Client: The target is a PIN domain-containing protein from Candidatus Roizmanbacteria: MVILVDTNILIDYFRQKDKRLTVFNKTFNGNSNRSAAICLTTVSELWSGNSMEDKNNRALTEQFLSSIRIVKNNIETAKITGELMREKKDGISFQDAEIAACALYHKLPLLTLNQKDFRKIKGIKLLPI

The starting minibinder is: GKEEAKRILAAASETVVALQAKGVLTEEERNYLYQLFIQYMNALIEGPEAIEEWMKKARAFLEKLRKKLAEHN

Predicted complex (target, then binder):
């Protein structure tokens, strides 16, 4: 099962001193039936963090990105993003709308710490925490 | 120790990138590196014995990847 991972799951993973306590680690460590994927928005969000000013953090993040599946945007995901933003029902950020559009288009369950906001998006599947 | 493990992870990552650029990386190989990454981060917390066990697995994987890359040069 391929699971789309929201940026906040990865930020939490990289910030926690004991990685074993993170949702990311509990979801994927040693689980051959699950594989993580991210969308390009998540790459941009990770790279925008102040931690990327440190060369060791950049190198570690590059090594992570070389190992994870990256699903791609296209014109259809961009249209879905725009539709979500136009509706403005839940105050969703542009970045969260892009991630939701990726999950909807690729038909992937989404792993996120922000269950409440994403649950409001019609058709989205959320992996329980 | 930790510095050597860091170098092995970096080398495995670079080799995966090279195989991907040649169009010969399998999803199984990518997933193995992905699990090695998670195990590396956990081994840093668990201590020196966990790091040594991790390095044994990682070196074996890196050797296989390097052979494969050499076959496609």
């Amino acid at each position: 099962m391929v699971i789309l991972v929201d940026t906040n799951i990865l930020i939490d993973y990289f910030r926690q001193k004991d990685k074993r306590l993170t949702v990311f680690n509990k979801t994927f460590n040693g689980n051959s039936n699950r594989s993580a994927a991210i969308c390009l928005t998540t790459v941009s969000e990770l790279w925008s963090g102040n931690s990327m000013e440190d060369k060791n953090n950049r190198a570690l993040t590059e090594q992570f990105l070389s190992s994870i599946r990256i699903v791609k945007n296209n014109i259809e995901t961009a249209k879905i993003t725009g539709e979500l933003m136009r509706e403005k029902k839940d105050g969703i950020s542009f970045q969260d709308a892009e991630i939701a559009a990726c999950a909807l288009y690729h038909k992937l369950p989404l792993l996120t710490l922000n269950q409440k906001d994403f649950r409001k998006i019609k058709g989205i599947k959320l992996l329980p925490i | 120790g930790k510095e050597e493990a860091k170098r092995i992870l970096a080398a495995a990552s670079e080799t995966v990138v090279a195989l991907q650029a040649k169009g010969v990386l399998t999803e199984e190989e990518r997933n193995y590196l992905y699990q090695l990454f998670i195990q590396y981060m956990n081994a840093l917390i668990e201590g020196p014995e966990a790091i040594e066990e991790w390095m044994k697995k990682a070196r074996a994987f890196l050797e296989k990847l390097r052979k494969k890359l050499a076959e496609h040069n």

Consultant: All structures and binding effects here come from computer modelling, not measurement.

Client: Does the binder bind worse after Phe37Leu?

Consultant: Yes, it is predicted to bind far worse. Phe37, on the binder's second helix, rests against the target's Phe14, Leu60, Gln63 and Phe64. With leucine, no reliable bound arrangement emerges. This largely hydrophobic patch probably needs the broad aromatic ring.

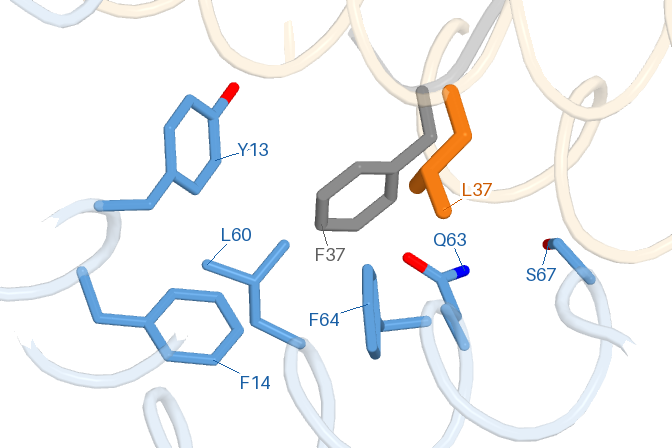
Phe37Leu near target Phe14, Leu60, Gln63 and Phe64, with the old side chain gray, the new one orange and target residues blue. These views use one predicted model apiece and draw its polar contacts as dashes; the discussion ignores those that don't recur across predictions.

Client: Is binding preserved, improved or reduced following Gln20Lys?

Consultant: Improved, by prediction. Neither residue at this first-helix position keeps a steady hold on the target. Elsewhere, binder Arg30 gains a hydrogen bond to the target's Ser67 backbone and settles against its like-charged Arg69, while binder Tyr34 and Gln35 lose some contacts. These shifts don't clearly explain the gain. The variant becomes the current lead.

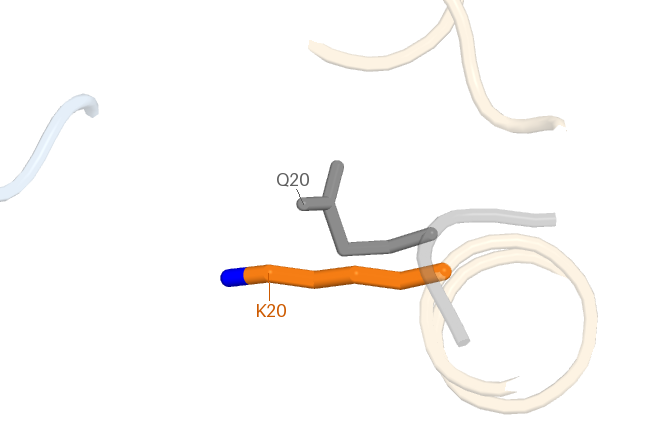
Gln20Lys, with no target residue near enough to draw.

Client: If I introduce Phe37Met, what happens to binding?

Consultant: Predicted binding falls sharply, and the model cannot place the binder with confidence. Methionine is hydrophobic, but its flexible chain apparently cannot replace the flat ring against target Phe14, Leu60, Gln63 and Phe64. Phe37 stays.

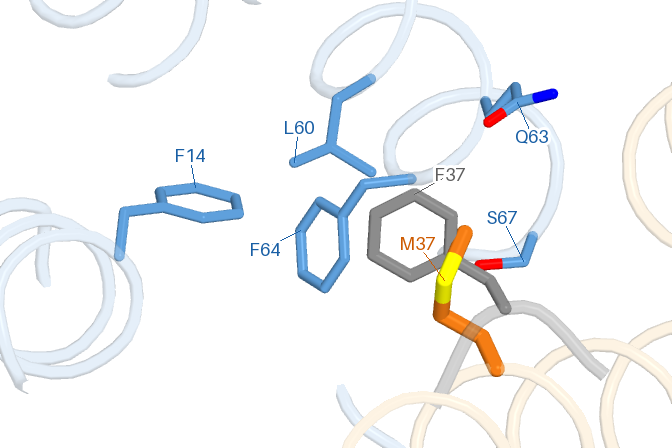
Phe37Met beside target Phe14, Leu60, Gln63 and Phe64.

Client: Is Glu27Lys likely to harm binding?

Consultant: Yes, it is predicted to be harmful. Glu27, on the second helix, forms a salt bridge with target Arg69, whereas lysine finds no stable partner. Binder Arg30 also loses its bond to the target's Ser67 backbone. Another positive charge near Arg69 is plausibly unwelcome, so Glu27 remains.

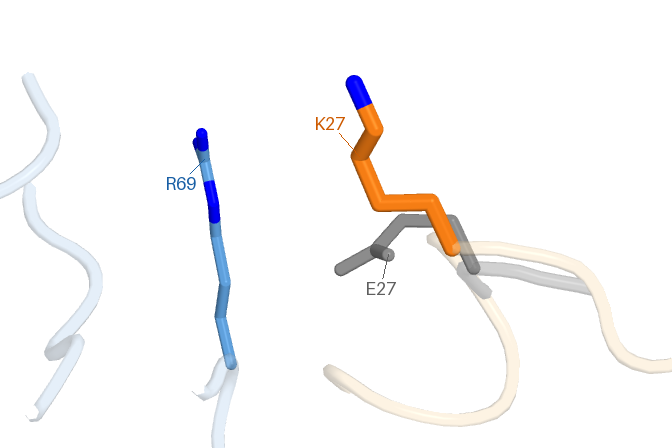
Glu27Lys and target Arg69.

Client: Is the Ser13His variant a worse binder than the current lead?

Consultant: Yes, much worse in the model. Ser13, on the first helix, lies against target Gln63. Histidine keeps that contact and hydrogen-bonds to target Ser66, so the contacts don't account for the drop. Its ring may be too bulky here. Serine is kept.

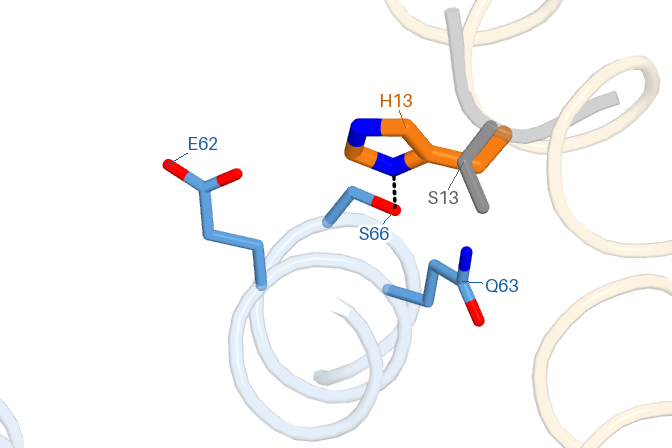
Ser13His near target Glu62, Gln63 and Ser66.

Client: Does Ser13Thr preserve, improve or reduce binding?

Consultant: It is expected to preserve it. Threonine meets target Gln63 just as serine does, and both are small and carry a hydroxyl. The extra methyl group seems to fit without helping, so the current lead is unchanged.

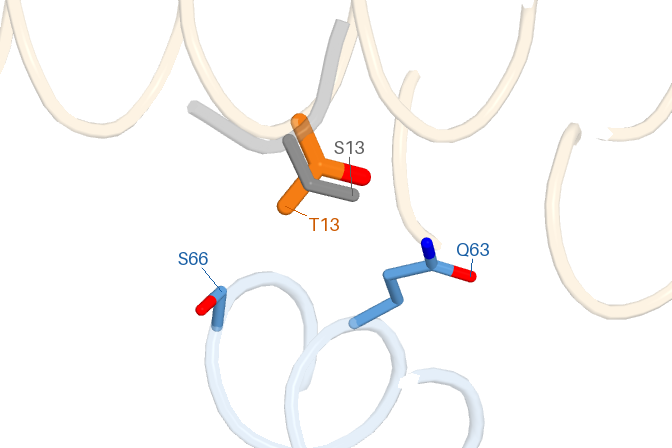
Ser13Thr with target Gln63 and Ser66.

Client: Suppose I make Tyr34Gln. What happens to binding?

Consultant: Computed binding increases. Tyr34, on the second helix, leans on target Phe24, Ser67 and Ile68. Glutamine sits against target Ala36 and Ser67 and hydrogen-bonds to the backbone of both. Its amide can donate and accept hydrogen bonds, which probably suits these backbone groups better than a ring does.

Nearby, binder Asn31 gains a hydrogen bond to target Ser35 and binder Leu33 reaches target Ser66, although the Glu27 salt bridge and Arg30's backbone bond disappear. This variant, carrying Lys20 and Gln34, is now the current lead.

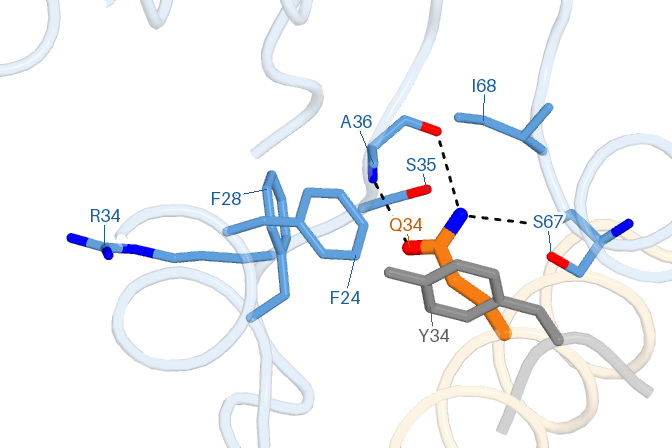
Tyr34Gln among target Phe24, Ala36, Ser67 and Ile68.

Client: Would Gln39Asn be harmful?

Consultant: No, likely neutral according to the model. Both amides only graze target Asn29 from the second helix, so shortening the side chain probably matters little. Binder Arg30 regains its backbone bond, while binder Glu46 loses a salt bridge with target Arg20. The substitution is not carried forward.

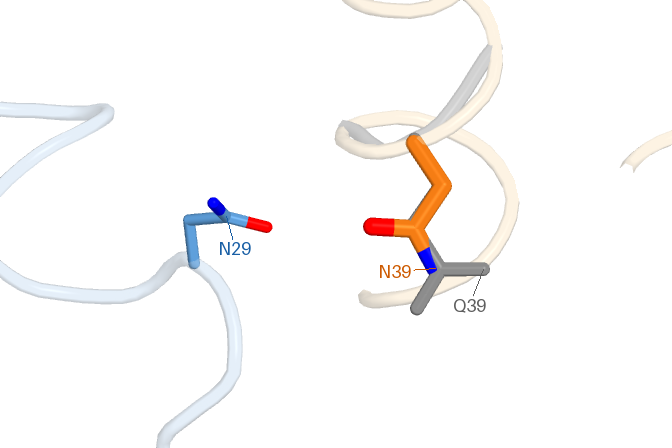
Gln39Asn next to target Asn29.

Client: Is binding worse after Met41Lys?

Consultant: Yes, it is predicted to be worse. Met41, further along the second helix, touches target Tyr13, Lys19 and Leu60. Lysine retains only the Lys19 contact. The likely cost is lost hydrophobic packing, along with a positive charge beside another lysine. Met41 stays.

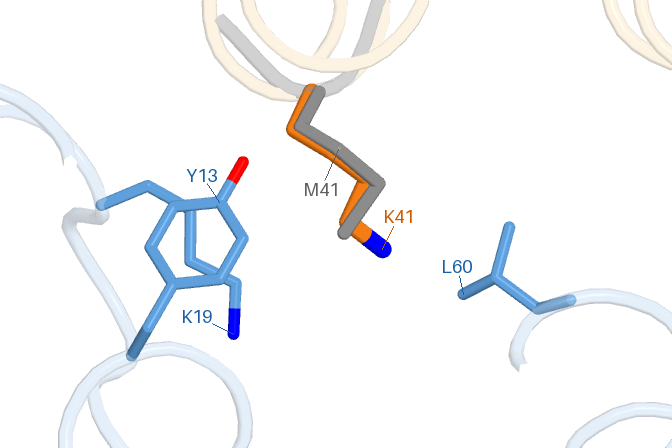
Met41Lys near target Tyr13, Lys19 and Leu60.

Client: On the current lead, is binding preserved, improved or reduced by Phe37Leu?

Consultant: Reduced, the model says. This time a bound structure is predicted, in which leucine still meets target Gln63 and Phe64 but no longer reaches Phe14 or Leu60. Binder Met41 also loses touch with target Tyr13. This supports the idea that the ring spans a patch that leucine only partly covers, and Phe37 is retained.

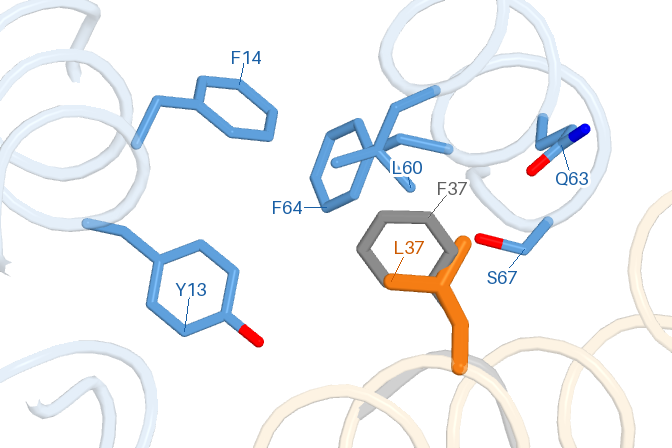
Phe37Leu with target Tyr13, Phe14, Leu60, Gln63 and Phe64.

Client: What happens to binding if I introduce Ile38Phe?

Consultant: It is expected to decrease. Ile38, in the middle of the second helix, nestles against target Phe24, Phe28 and Asn29. Phenylalanine keeps these and adds target Tyr13 and Asn25, while binder Glu27 and Arg30 gain polar contacts. Binder Gln34, however, loses its packing against target Ala36. The ring may crowd the site, though the contacts alone don't settle it. Ile38 stays.

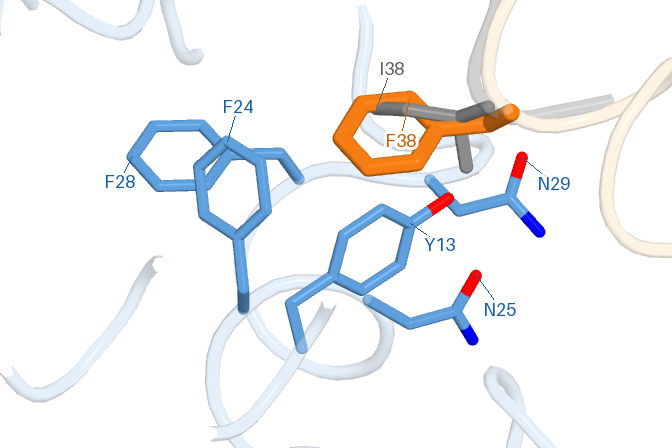
Ile38Phe among target Tyr13, Phe24, Asn25, Phe28 and Asn29.

Client: Is Ser13Lys likely to hurt?

Consultant: Yes, the prediction is weaker binding. In the current lead, Ser13 touches target Gln63 and hydrogen-bonds to target Ser66. Lysine contacts both but makes no such bond. Since histidine makes the bond and still fares badly, while threonine is tolerated without it, size seems the better explanation. Serine remains.

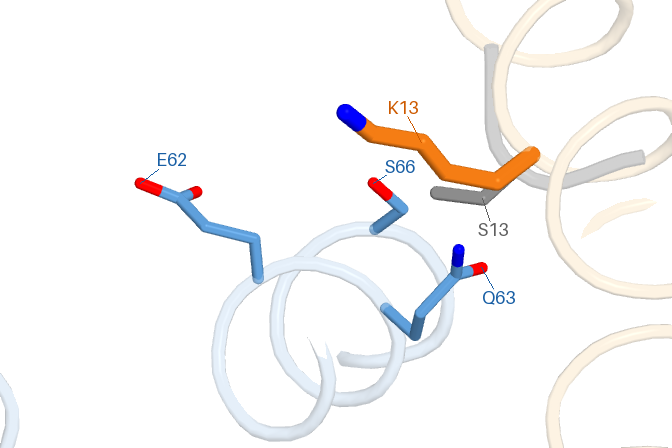
Ser13Lys beside target Glu62, Gln63 and Ser66.

Client: Does Ile38Leu make a worse binder than the current lead?

Consultant: No, it is modelled to bind about the same. Leucine keeps isoleucine's contacts with target Phe24, Phe28 and Asn29 and adds Tyr13. A similarly sized aliphatic side chain appears to serve equally well, so the current lead stands.

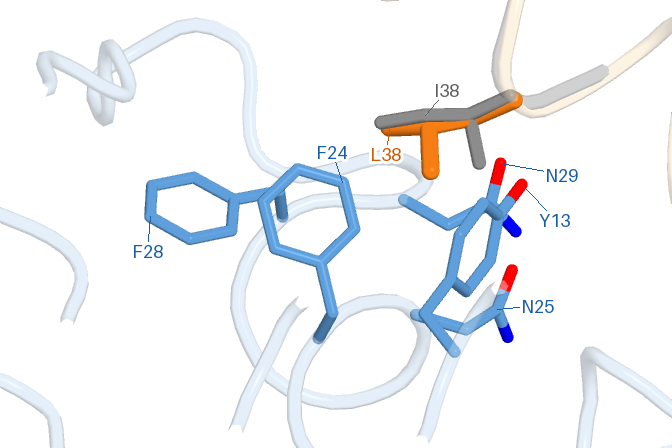
Ile38Leu near target Tyr13, Phe24, Phe28 and Asn29.

Client: Is binding preserved, improved or reduced following Gln34Ile?

Consultant: Reduced, as computed. Isoleucine lies against target Ser67 and Ile68, but its side chain cannot make glutamine's hydrogen bonds to the Ala36 and Ser67 backbone. Binder Leu33 and Met41 also lose contacts. Tyrosine and isoleucine both trail glutamine, suggesting that this site rewards backbone bonding over hydrophobic bulk. Gln34 is kept.

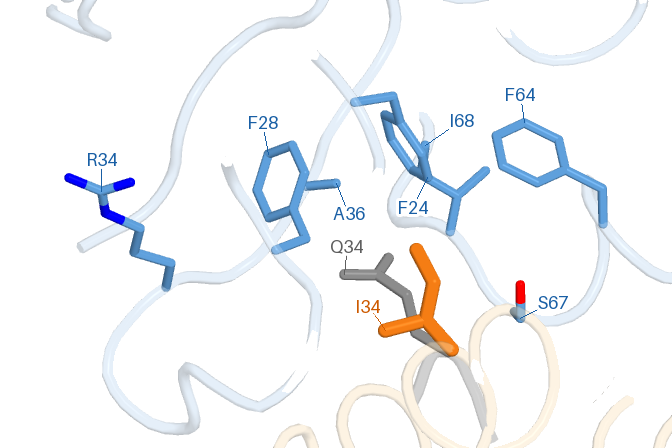
Gln34Ile with target Ala36, Ser67 and Ile68.

Client: Say I introduce Ile38Thr. How does binding respond?

Consultant: Predicted binding stays put. Threonine gives up target Phe28, still touches Phe24 and Asn29, and adds a hydrogen bond to Asn29. Binder Glu27 and Arg30 gain polar contacts, while binder Gln34 loses part of its grip. These changes may offset one another, and the current lead keeps isoleucine.

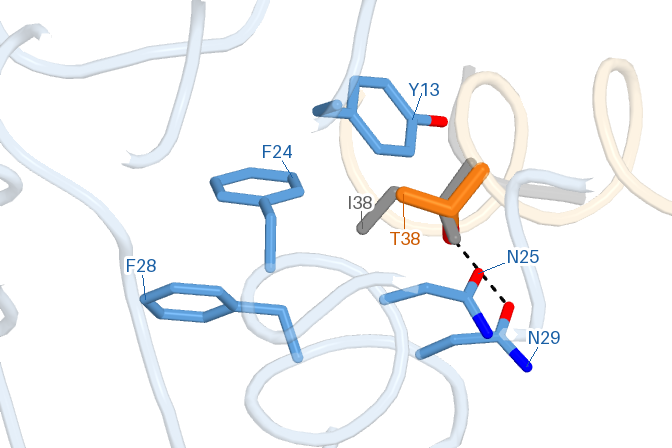
Ile38Thr near target Phe24, Phe28 and Asn29.

Client: Is Leu69Tyr likely to be harmful?

Consultant: No, it is expected to be neutral. This position is on the binder's third helix, where neither side chain makes lasting contact with the target. Binder Arg30 regains its bond to the target's Ser67 backbone, with no evident benefit. Leu69 stays.

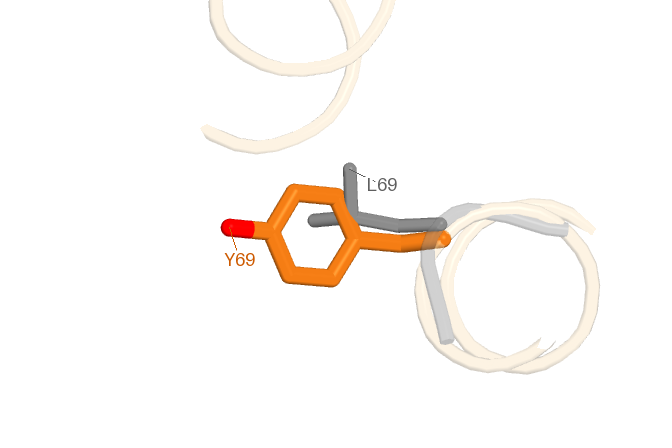
Leu69Tyr, with no target residue within drawing range.

Client: Which design is best overall?

Consultant: The one with Gln20Lys and Tyr34Gln. It has a confidently modelled interface and is predicted to bind far better than the starting design.

Its sequence is: GKEEAKRILAAASETVVALKAKGVLTEEERNYLQQLFIQYMNALIEGPEAIEEWMKKARAFLEKLRKKLAEHN

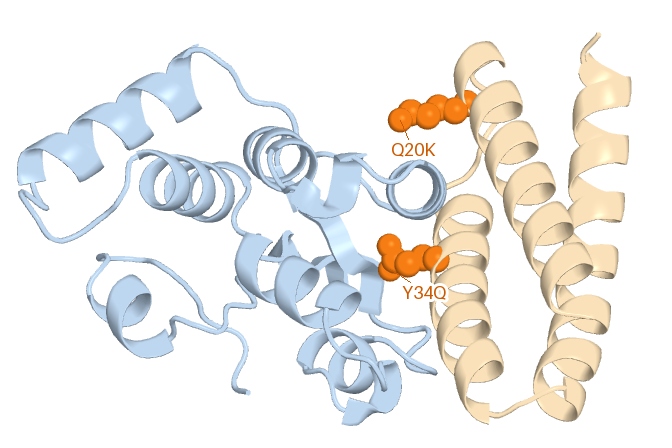
The final complex, with the target pale blue, the binder pale orange and the substituted side chains, Lys20 and Gln34, as orange spheres.

Client: What does this target want from a binder?

Consultant: The predictions favor an interface carried mainly by the binder's second helix. They call for phenylalanine at 37 against target Phe14, Leu60 and Phe64, methionine at 41 against target Tyr13 and Leu60, and glutamine at 34 bonding to the target's Ala36 and Ser67 backbone. Binder position 38 accepts isoleucine, leucine or threonine, and position 13 suits small serine or threonine. Lysine at 20 helps for unclear reasons, while the changes at 39 and 69 matter little.

They argue against leucine or methionine at 37, large side chains at 13, phenylalanine at 38, hydrophobic bulk at 34, and lysine at 27 or 41, where the target already presents positive charge.